Changing a minibinder against a SpoVT-AbrB domain protein

The target was a SpoVT-AbrB domain-containing protein from Chloroflexota.

Target sequence: MPQLEKGGKWVFGWSIVGVGGEIAIPPAAFSEYGFRVGSEVLFLRGSRRSGGLIIGLPERLAQSKISLQSRVIEQGCIEAGGRIKIPEIAGVNPGSRLLVVRGSRLALSFLAYGPIVEIAQNHPEIEIFV

Starting binder sequence: SNYTFEDVLDELKLAVEKKKKGEDIFDTLEKIKKILKEVRNASNKGKKAEIIWDFEHFLLMNRDYFSDSELDFLIAQAEELKKQ

This is the structural model for those sequences.
Amino acid sequence: MPQLEKGGKWVFGWSIVGVGGEIAIPPAAFSEYGFRVGSEVLFLRGSRRSGGLIIGLPERLAQSKISLQSRVIEQGCIEAGGRIKIPEIAGVNPGSRLLVVRGSRLALSFLAYGPIVEIAQNHPEIEIFV
Amino acid sequence: SNYTFEDVLDELKLAVEKKKKGEDIFDTLEKIKKILKEVRNASNKGKKAEIIWDFEHFLLMNRDYFSDSELDFLIAQAEELKKQ
Repeated sequence: MPQLEKGGKWVFGWSIVGVGGEIAIPPAAFSEYGFRVGSEVLFLRGSRRSGGLIIGLPERLAQSKISLQSRVIEQGCIEAGGRIKIPEIAGVNPGSRLLVVRGSRLALSFLAYGPIVEIAQNHPEIEIFV
Repeated sequence: SNYTFEDVLDELKLAVEKKKKGEDIFDTLEKIKKILKEVRNASNKGKKAEIIWDFEHFLLMNRDYFSDSELDFLIAQAEELKKQ
């Protein structure tokens, strides 16, 4: 999985939002972030600069020391096949392609737009997960 | 002084780059404190809330680069701004 610019974020791949609002978490990210089928996770707001959302385990996010009260959108549960339903309030439509990147070891980012997404669009070697 | 939040982000990014090189960031942290306070004080209520949110977002996304004491310092700046 490429690092698209020197010192930049590690890219796990693209995830396509399904018709039911579900996405697959790339297997490498699934493993790195300690996700399991049945895990309860928090959905956090994405930044205004990149949109999308952030997913993390509550116990890991608590280690950040950052107040989460203004950031959490909803709680979710990881389903069979490493899939998860994105809350409607996140504003991510079916058919959208999200770039899955390492935020910190605490927080997995799903980016909708922005400079990294634009760069990634020129890298056809980046794996696509459906 | 006419600082913007982009200047805060630039200093935060510089701090991360210094940490990647093993360099001391004391002066950079002090500058972040100064700039963040000035930008917040110059902003309306809605903009203040956005600045605090974006600052904390950066810390969440870059937590791994900072020692516990460095993170405590940065979080304290965000908490101080929330009181005002």

Every structure and every verdict on binding here came from computation, and none from experiment.

As for the first mutant, with aspartate in place of Glu56 and leucine in place of Ile75, the binder ended up with weaker predicted binding. Glu56 in the binder's third helix had touched the target's Ile66 and formed a salt bridge with its Arg71. The shorter aspartate kept only the Ile66 contact, while Leu75 in the fourth helix still met the target's Lys65 and Ile66. The lost bridge may have mattered, but neither change was tested alone. The starting design remained the parent sequence.

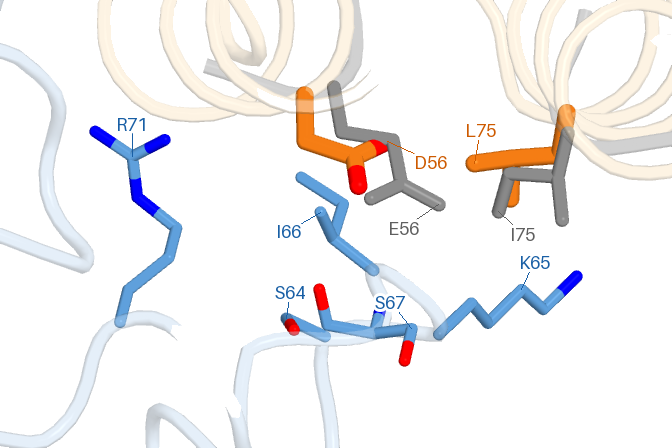
Aspartate in place of Glu56 and leucine in place of Ile75 near target Lys65, Ile66 and Arg71, with old side chains gray, new ones orange and target residues blue. Only one of the repeated predictions is pictured each time, with dashes for its possible hydrogen bonds; the description keeps to bonds found in a majority of the models.

Our model estimated that glutamate in place of Asp54 boosted binding. In the third helix, the aspartate had formed salt bridges with the target's Arg48 and Arg49. Glutamate instead lay against Ser47 and Arg49 and hydrogen-bonded to Ser47 and the backbone of Arg48. The binder's Trp53 also gained a hydrogen bond to the backbone of target Gly46. One extra carbon apparently let the acid fit this stretch better, and the mutant became the parent sequence.

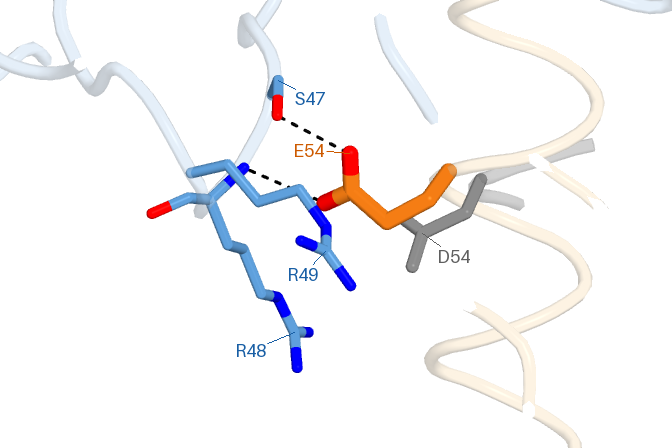
Glutamate in place of Asp54 beside target Ser47, Arg48 and Arg49.

What valine in place of Met61 and asparagine in place of Asp68 did, basically, was reduce predicted binding sharply. Met61 had packed against the target's Ile54 and Gly103, with its backbone hydrogen-bonded to Lys9 and Ser104. Valine, short and branched, kept only Gly103. Binder position 68 merely grazed target Lys65 either way, so suspicion fell mainly on the valine. Both changes were dropped.

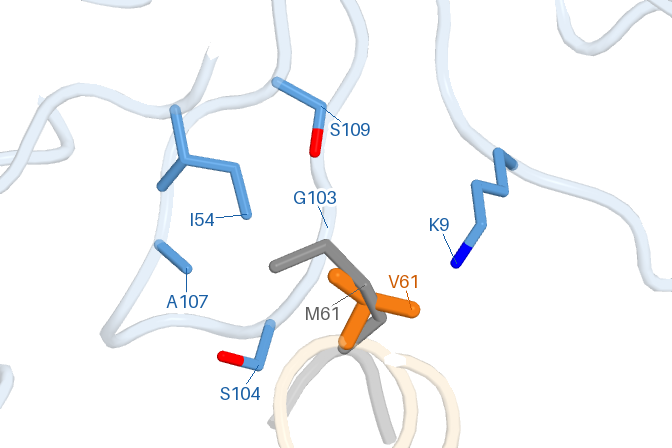
Valine in place of Met61 near target Lys9, Ile54, Gly103 and Ser104.

With alanine in place of Glu6, affinity for the target was expected to decrease. The glutamate had reached from the first helix to form a salt bridge with target Arg49, and alanine made no lasting contact. That charge pair seemed to be useful, and Glu6 stayed.

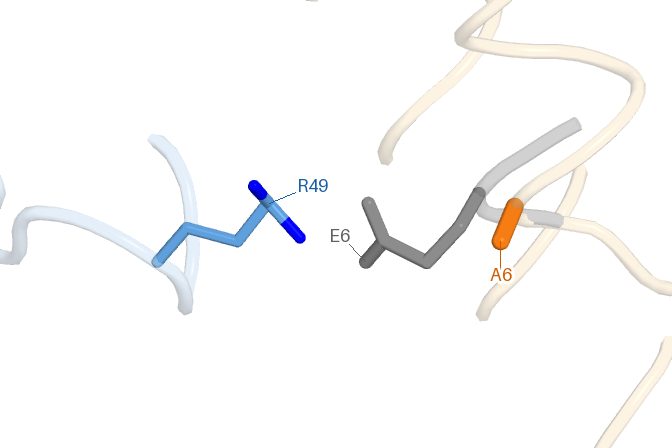
Alanine in place of Glu6 near target Arg49.

According to the calculations, glycine in place of Phe5 appeared to be neutral. The phenylalanine had only brushed target Arg49, and glycine made no steady contact. Unlike its acidic neighbor, this large ring evidently offered the interface little. The parent sequence was kept.

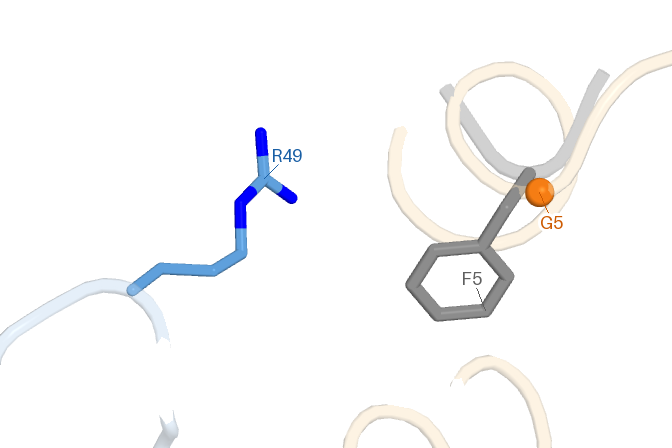
Glycine in place of Phe5 near target Arg49.

As for phenylalanine in place of Leu60, the binder ended up binding worse in the model. Leu60, in the third helix, had rested on target Ala107 and made a backbone hydrogen bond to Ser104. The ring reached a broad, largely hydrophobic patch including the target's Leu44, Ile54, Leu68 and Leu106, but the Ser104 bond disappeared, as did the bond from binder Trp53 to target Gly46. Perhaps the extra bulk nudged the helix out of position. Leucine was retained.

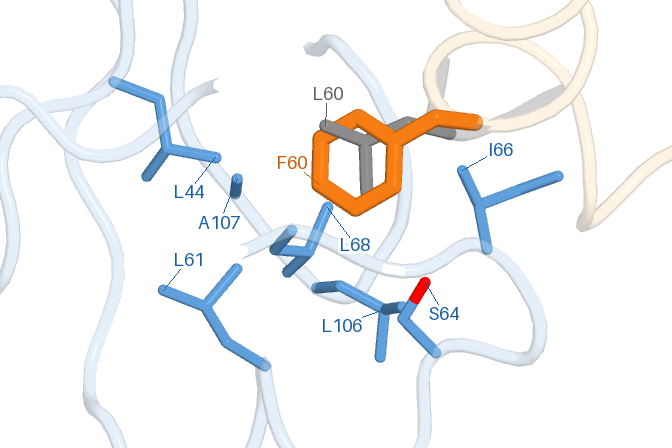
Phenylalanine in place of Leu60 among target Leu44, Leu68, Leu106 and Ala107.

Our model estimated that valine in place of Trp53, together with threonine in place of Leu60, greatly diminished binding. The binder adopted a different pose. Tryptophan had lain against the target's Arg45, Ser70 and Arg71, whereas valine ended up by Arg105 and Leu106. Thr60 traded target Ser104 and Ala107 for Gly103. Shrinking both side chains probably removed the surfaces that located the helix, though their shares could not be separated. Neither change was kept.

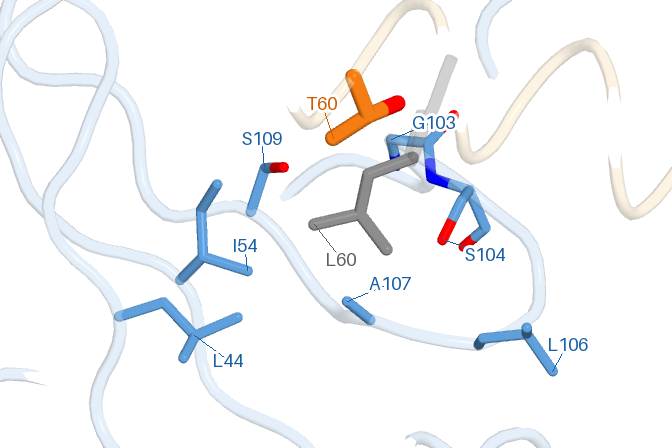
Threonine in place of Leu60 near target Gly103, Ser104 and Ala107.

What arginine in place of Leu60 did was cut predicted binding severely. The model could no longer place the binder with confidence, so there were no new contacts to read. A long, positively charged side chain plausibly could not fit the hydrophobic site around target Ala107. The parent sequence stood.

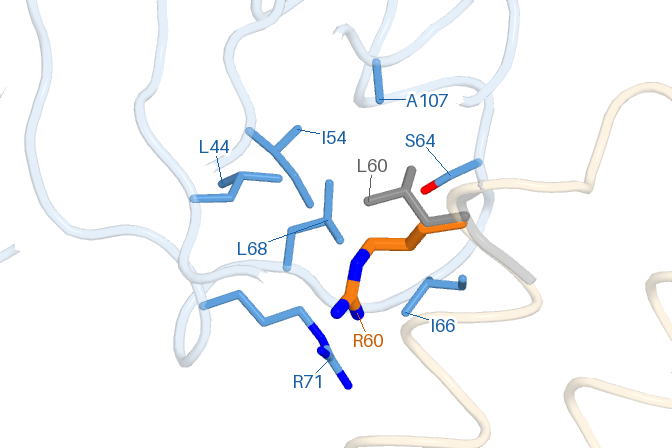
Arginine in place of Leu60, laid onto the parent's pose near target Leu44, Ile54, Leu68 and Ala107.

With lysine in place of Glu54 and histidine in place of Arg63, affinity was expected to fall steeply. Lysine held none of the glutamate's contacts with target Ser47, Arg48 and Arg49, and the salt bridge from binder Glu6 to Arg49 vanished too. His63 still touched target Leu106, as arginine had, and added Ser64. A positive charge facing the target's arginines looked the likelier cause, and the pair was discarded.

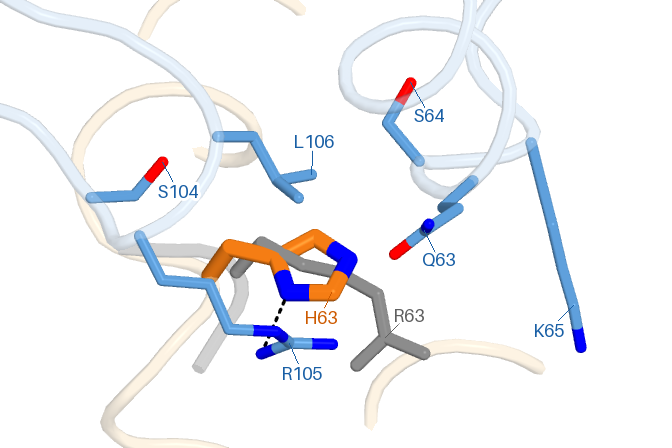
Histidine in place of Arg63 near target Ser64 and Leu106.

In the predictions, aspartate in place of Glu54 with glutamate in place of Met61 appeared to compromise binding badly. Asp54 regained a salt bridge to target Arg48 but gave up the glutamate's hydrogen bonds. Glu61 formed a salt bridge with target Lys9 and a hydrogen bond to Ser109, yet left Ile54 and Gly103. Aspartate at 54 had already proved the less favored acid, and the new polar contacts at 61 may have been poor compensation for methionine's packing. The parent sequence was unchanged.

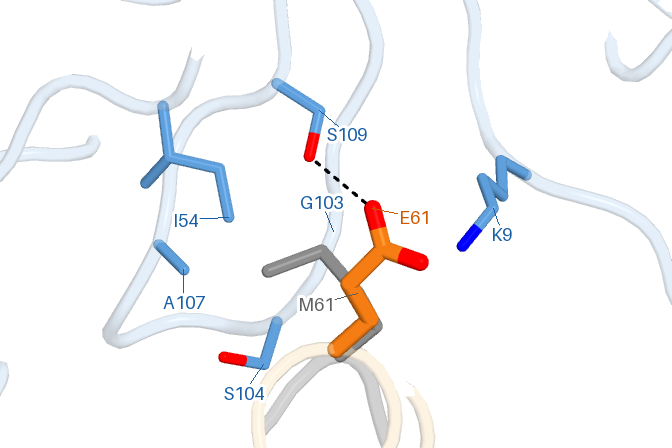
Glutamate in place of Met61 near target Lys9, Ile54, Gly103 and Ser109.

As for leucine in place of Glu6 and proline in place of Leu60, the binder ended up with far weaker predicted binding. No reliable arrangement of the complex emerged. Leucine could not supply the charge that had paired with target Arg49, and proline, lacking a backbone amide hydrogen, may have disrupted the third helix where it met target Ser104 and Ala107. Both were rejected.

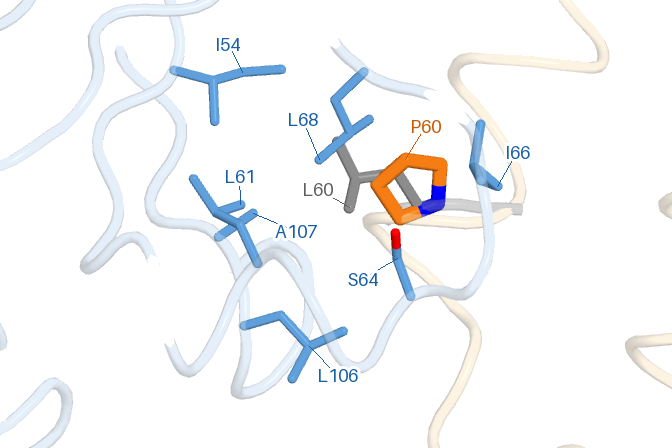
Proline in place of Leu60, laid onto the parent's pose near target Leu68, Leu106 and Ala107.

Our model estimated that aspartate in place of Glu56 plus glutamine in place of Asp64 diminished binding. Asp56 again fell short of target Arg71. Asp64 had held target Arg105 through packing, a salt bridge and a hydrogen bond to its backbone, while neutral glutamine touched only Ser104. Either loss could have contributed, and neither change went forward.

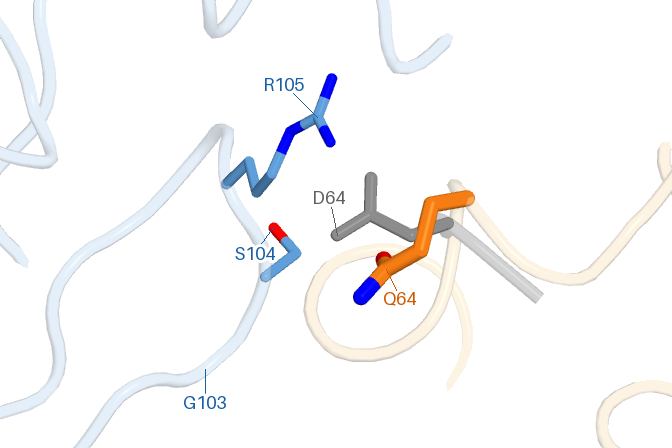
Glutamine in place of Asp64 beside target Ser104 and Arg105.

What leucine in place of Glu56 and glutamine in place of Met61 did was lower predicted binding drastically. The binder's position became too uncertain to assign contacts. One change removed the acid facing target Arg71, and the other put a polar amide where methionine had met target Ile54. That fit a preference for hydrophobic packing at 61 without isolating it. The parent sequence stayed.

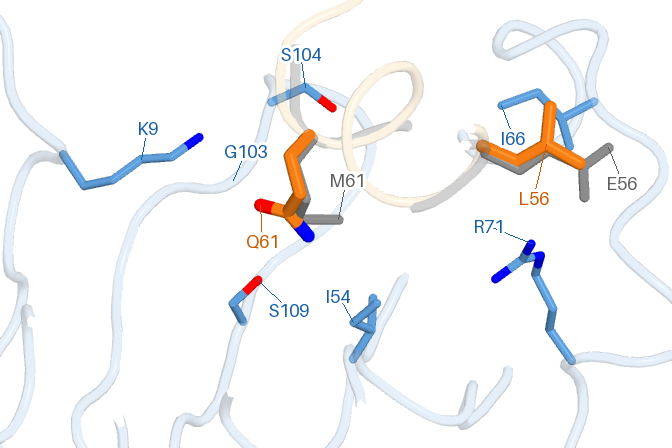
Leucine in place of Glu56 and glutamine in place of Met61, laid onto the parent's pose near target Ile54, Ile66, Arg71 and Gly103.

With asparagine in place of Arg63 and valine in place of Ile75, affinity was expected to increase. Both smaller residues kept their target partners, Leu106 for Asn63, and Lys65 and Ile66 for Val75. The binder's Leu60 now also reached target Leu68 and Leu106, and its Asp68 settled against Lys65. Less bulk, or less positive charge near a basic surface, may have allowed a closer fit, but the credit belonged to the pair. This mutant became the parent sequence.

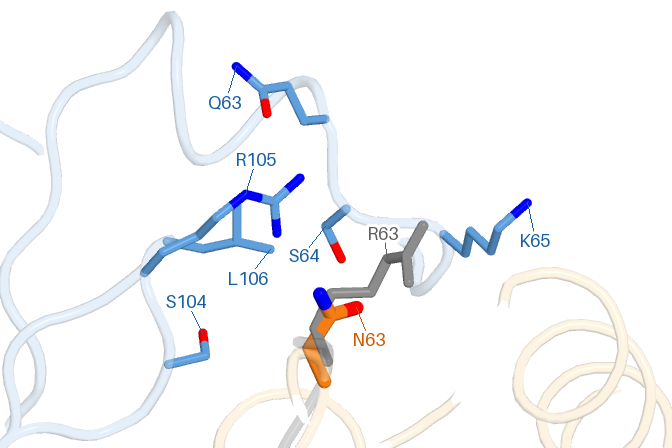
Asparagine in place of Arg63 near target Ser104, Arg105 and Leu106.

By the model's account, phenylalanine in place of Lys34 and threonine in place of Ser67 appeared to boost binding. Neither position, one in the second helix and one in a loop, steadily touched the target before or after. Elsewhere, binder His57 gained a hydrogen bond to the backbone of target Ser47 and binder Asn63 gained one to Ser104, while Glu56 lost its bridge to Arg71. Any effect was presumably indirect, and the contacts did not reveal how it arose. Both changes joined the parent sequence.

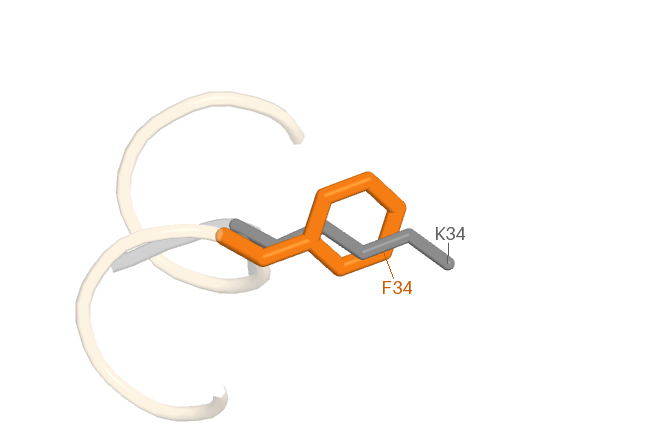
Phenylalanine in place of Lys34, with no target residue close enough to draw.

As for lysine in place of Glu54, now on its own, the binder ended up binding far worse in the model. The contacts with target Ser47, Arg48 and Arg49 disappeared again, and neighboring Trp53 let go of target Gly46, Arg48 and Ser70. Recovery of the bridge from binder Glu56 to target Arg71 did not compensate. This charge reversal was therefore enough by itself, probably through repulsion and lost hydrogen bonds. Glu54 stayed.

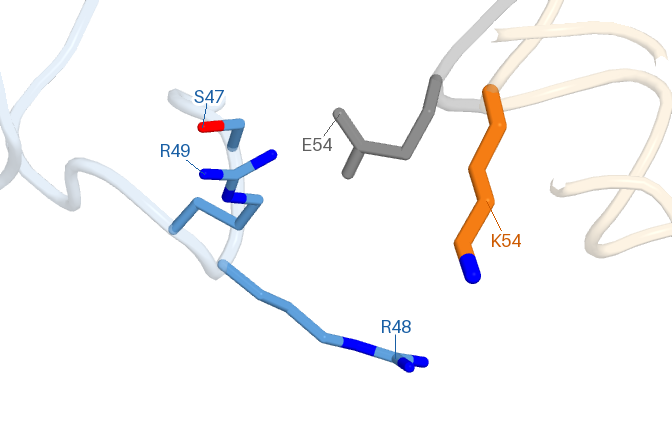
Lysine in place of Glu54 beside target Ser47, Arg48 and Arg49.

Our model estimated that leucine in place of Ile35 and glutamate in place of Asn41 left binding about the same. Both sat in the second helix, and neither old nor new side chains had lasting contact with the target. The changes were not adopted.

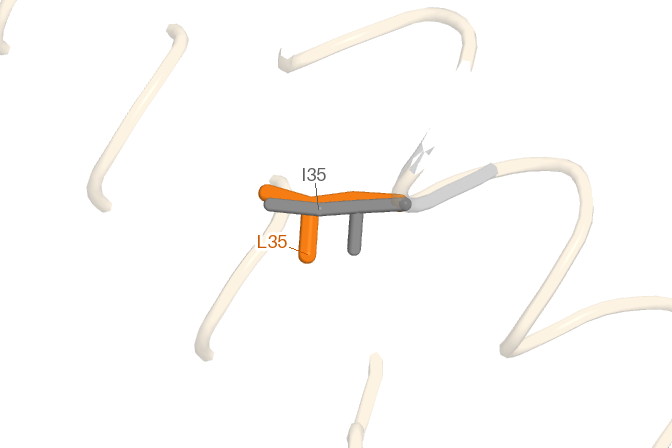
Leucine in place of Ile35, with no target residue close enough to draw.

The best design was thus the parent sequence carrying Phe34, Glu54, Asn63, Thr67 and Val75. Its interface was modelled with confidence, and its predicted binding was far better than the starting design's.

Final binder sequence: SNYTFEDVLDELKLAVEKKKKGEDIFDTLEKIKFILKEVRNASNKGKKAEIIWEFEHFLLMNNDYFTDSELDFLVAQAEELKKQ

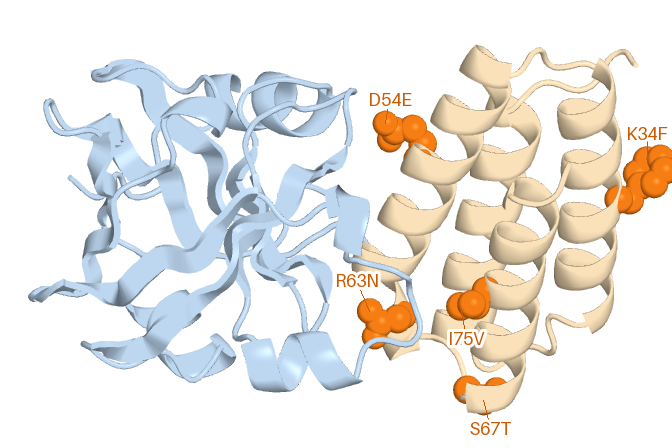
The final complex, with the target pale blue, the binder pale orange and side chains that differ from the start as orange spheres.

The predictions favored a third helix that combined well-fitted hydrophobic side chains with acids facing the target's basic residues. The clearest preferences were binder Glu54 along target Ser47 to Arg49, Glu6 opposite Arg49, and a medium-sized leucine at 60 against target Leu68, Leu106 and Ala107. Paired changes also pointed to keeping the large ring of Trp53 by target Arg45 and Arg71, flexible Met61 on target Ile54, and Asp64 at target Arg105. Glu56 stayed on target Ile66, although its salt bridge proved dispensable, and the smaller Asn63 and Val75 were favored together.

The predictions argued against lysine at binder position 54, loss of the acid at 6, and an aromatic or positively charged residue at 60. Less directly, they discouraged proline or threonine at 60 and short or polar replacements at 61. For this target, extra contacts or new salt bridges did not guarantee better predicted binding, particularly when they displaced existing packing and hydrogen bonds.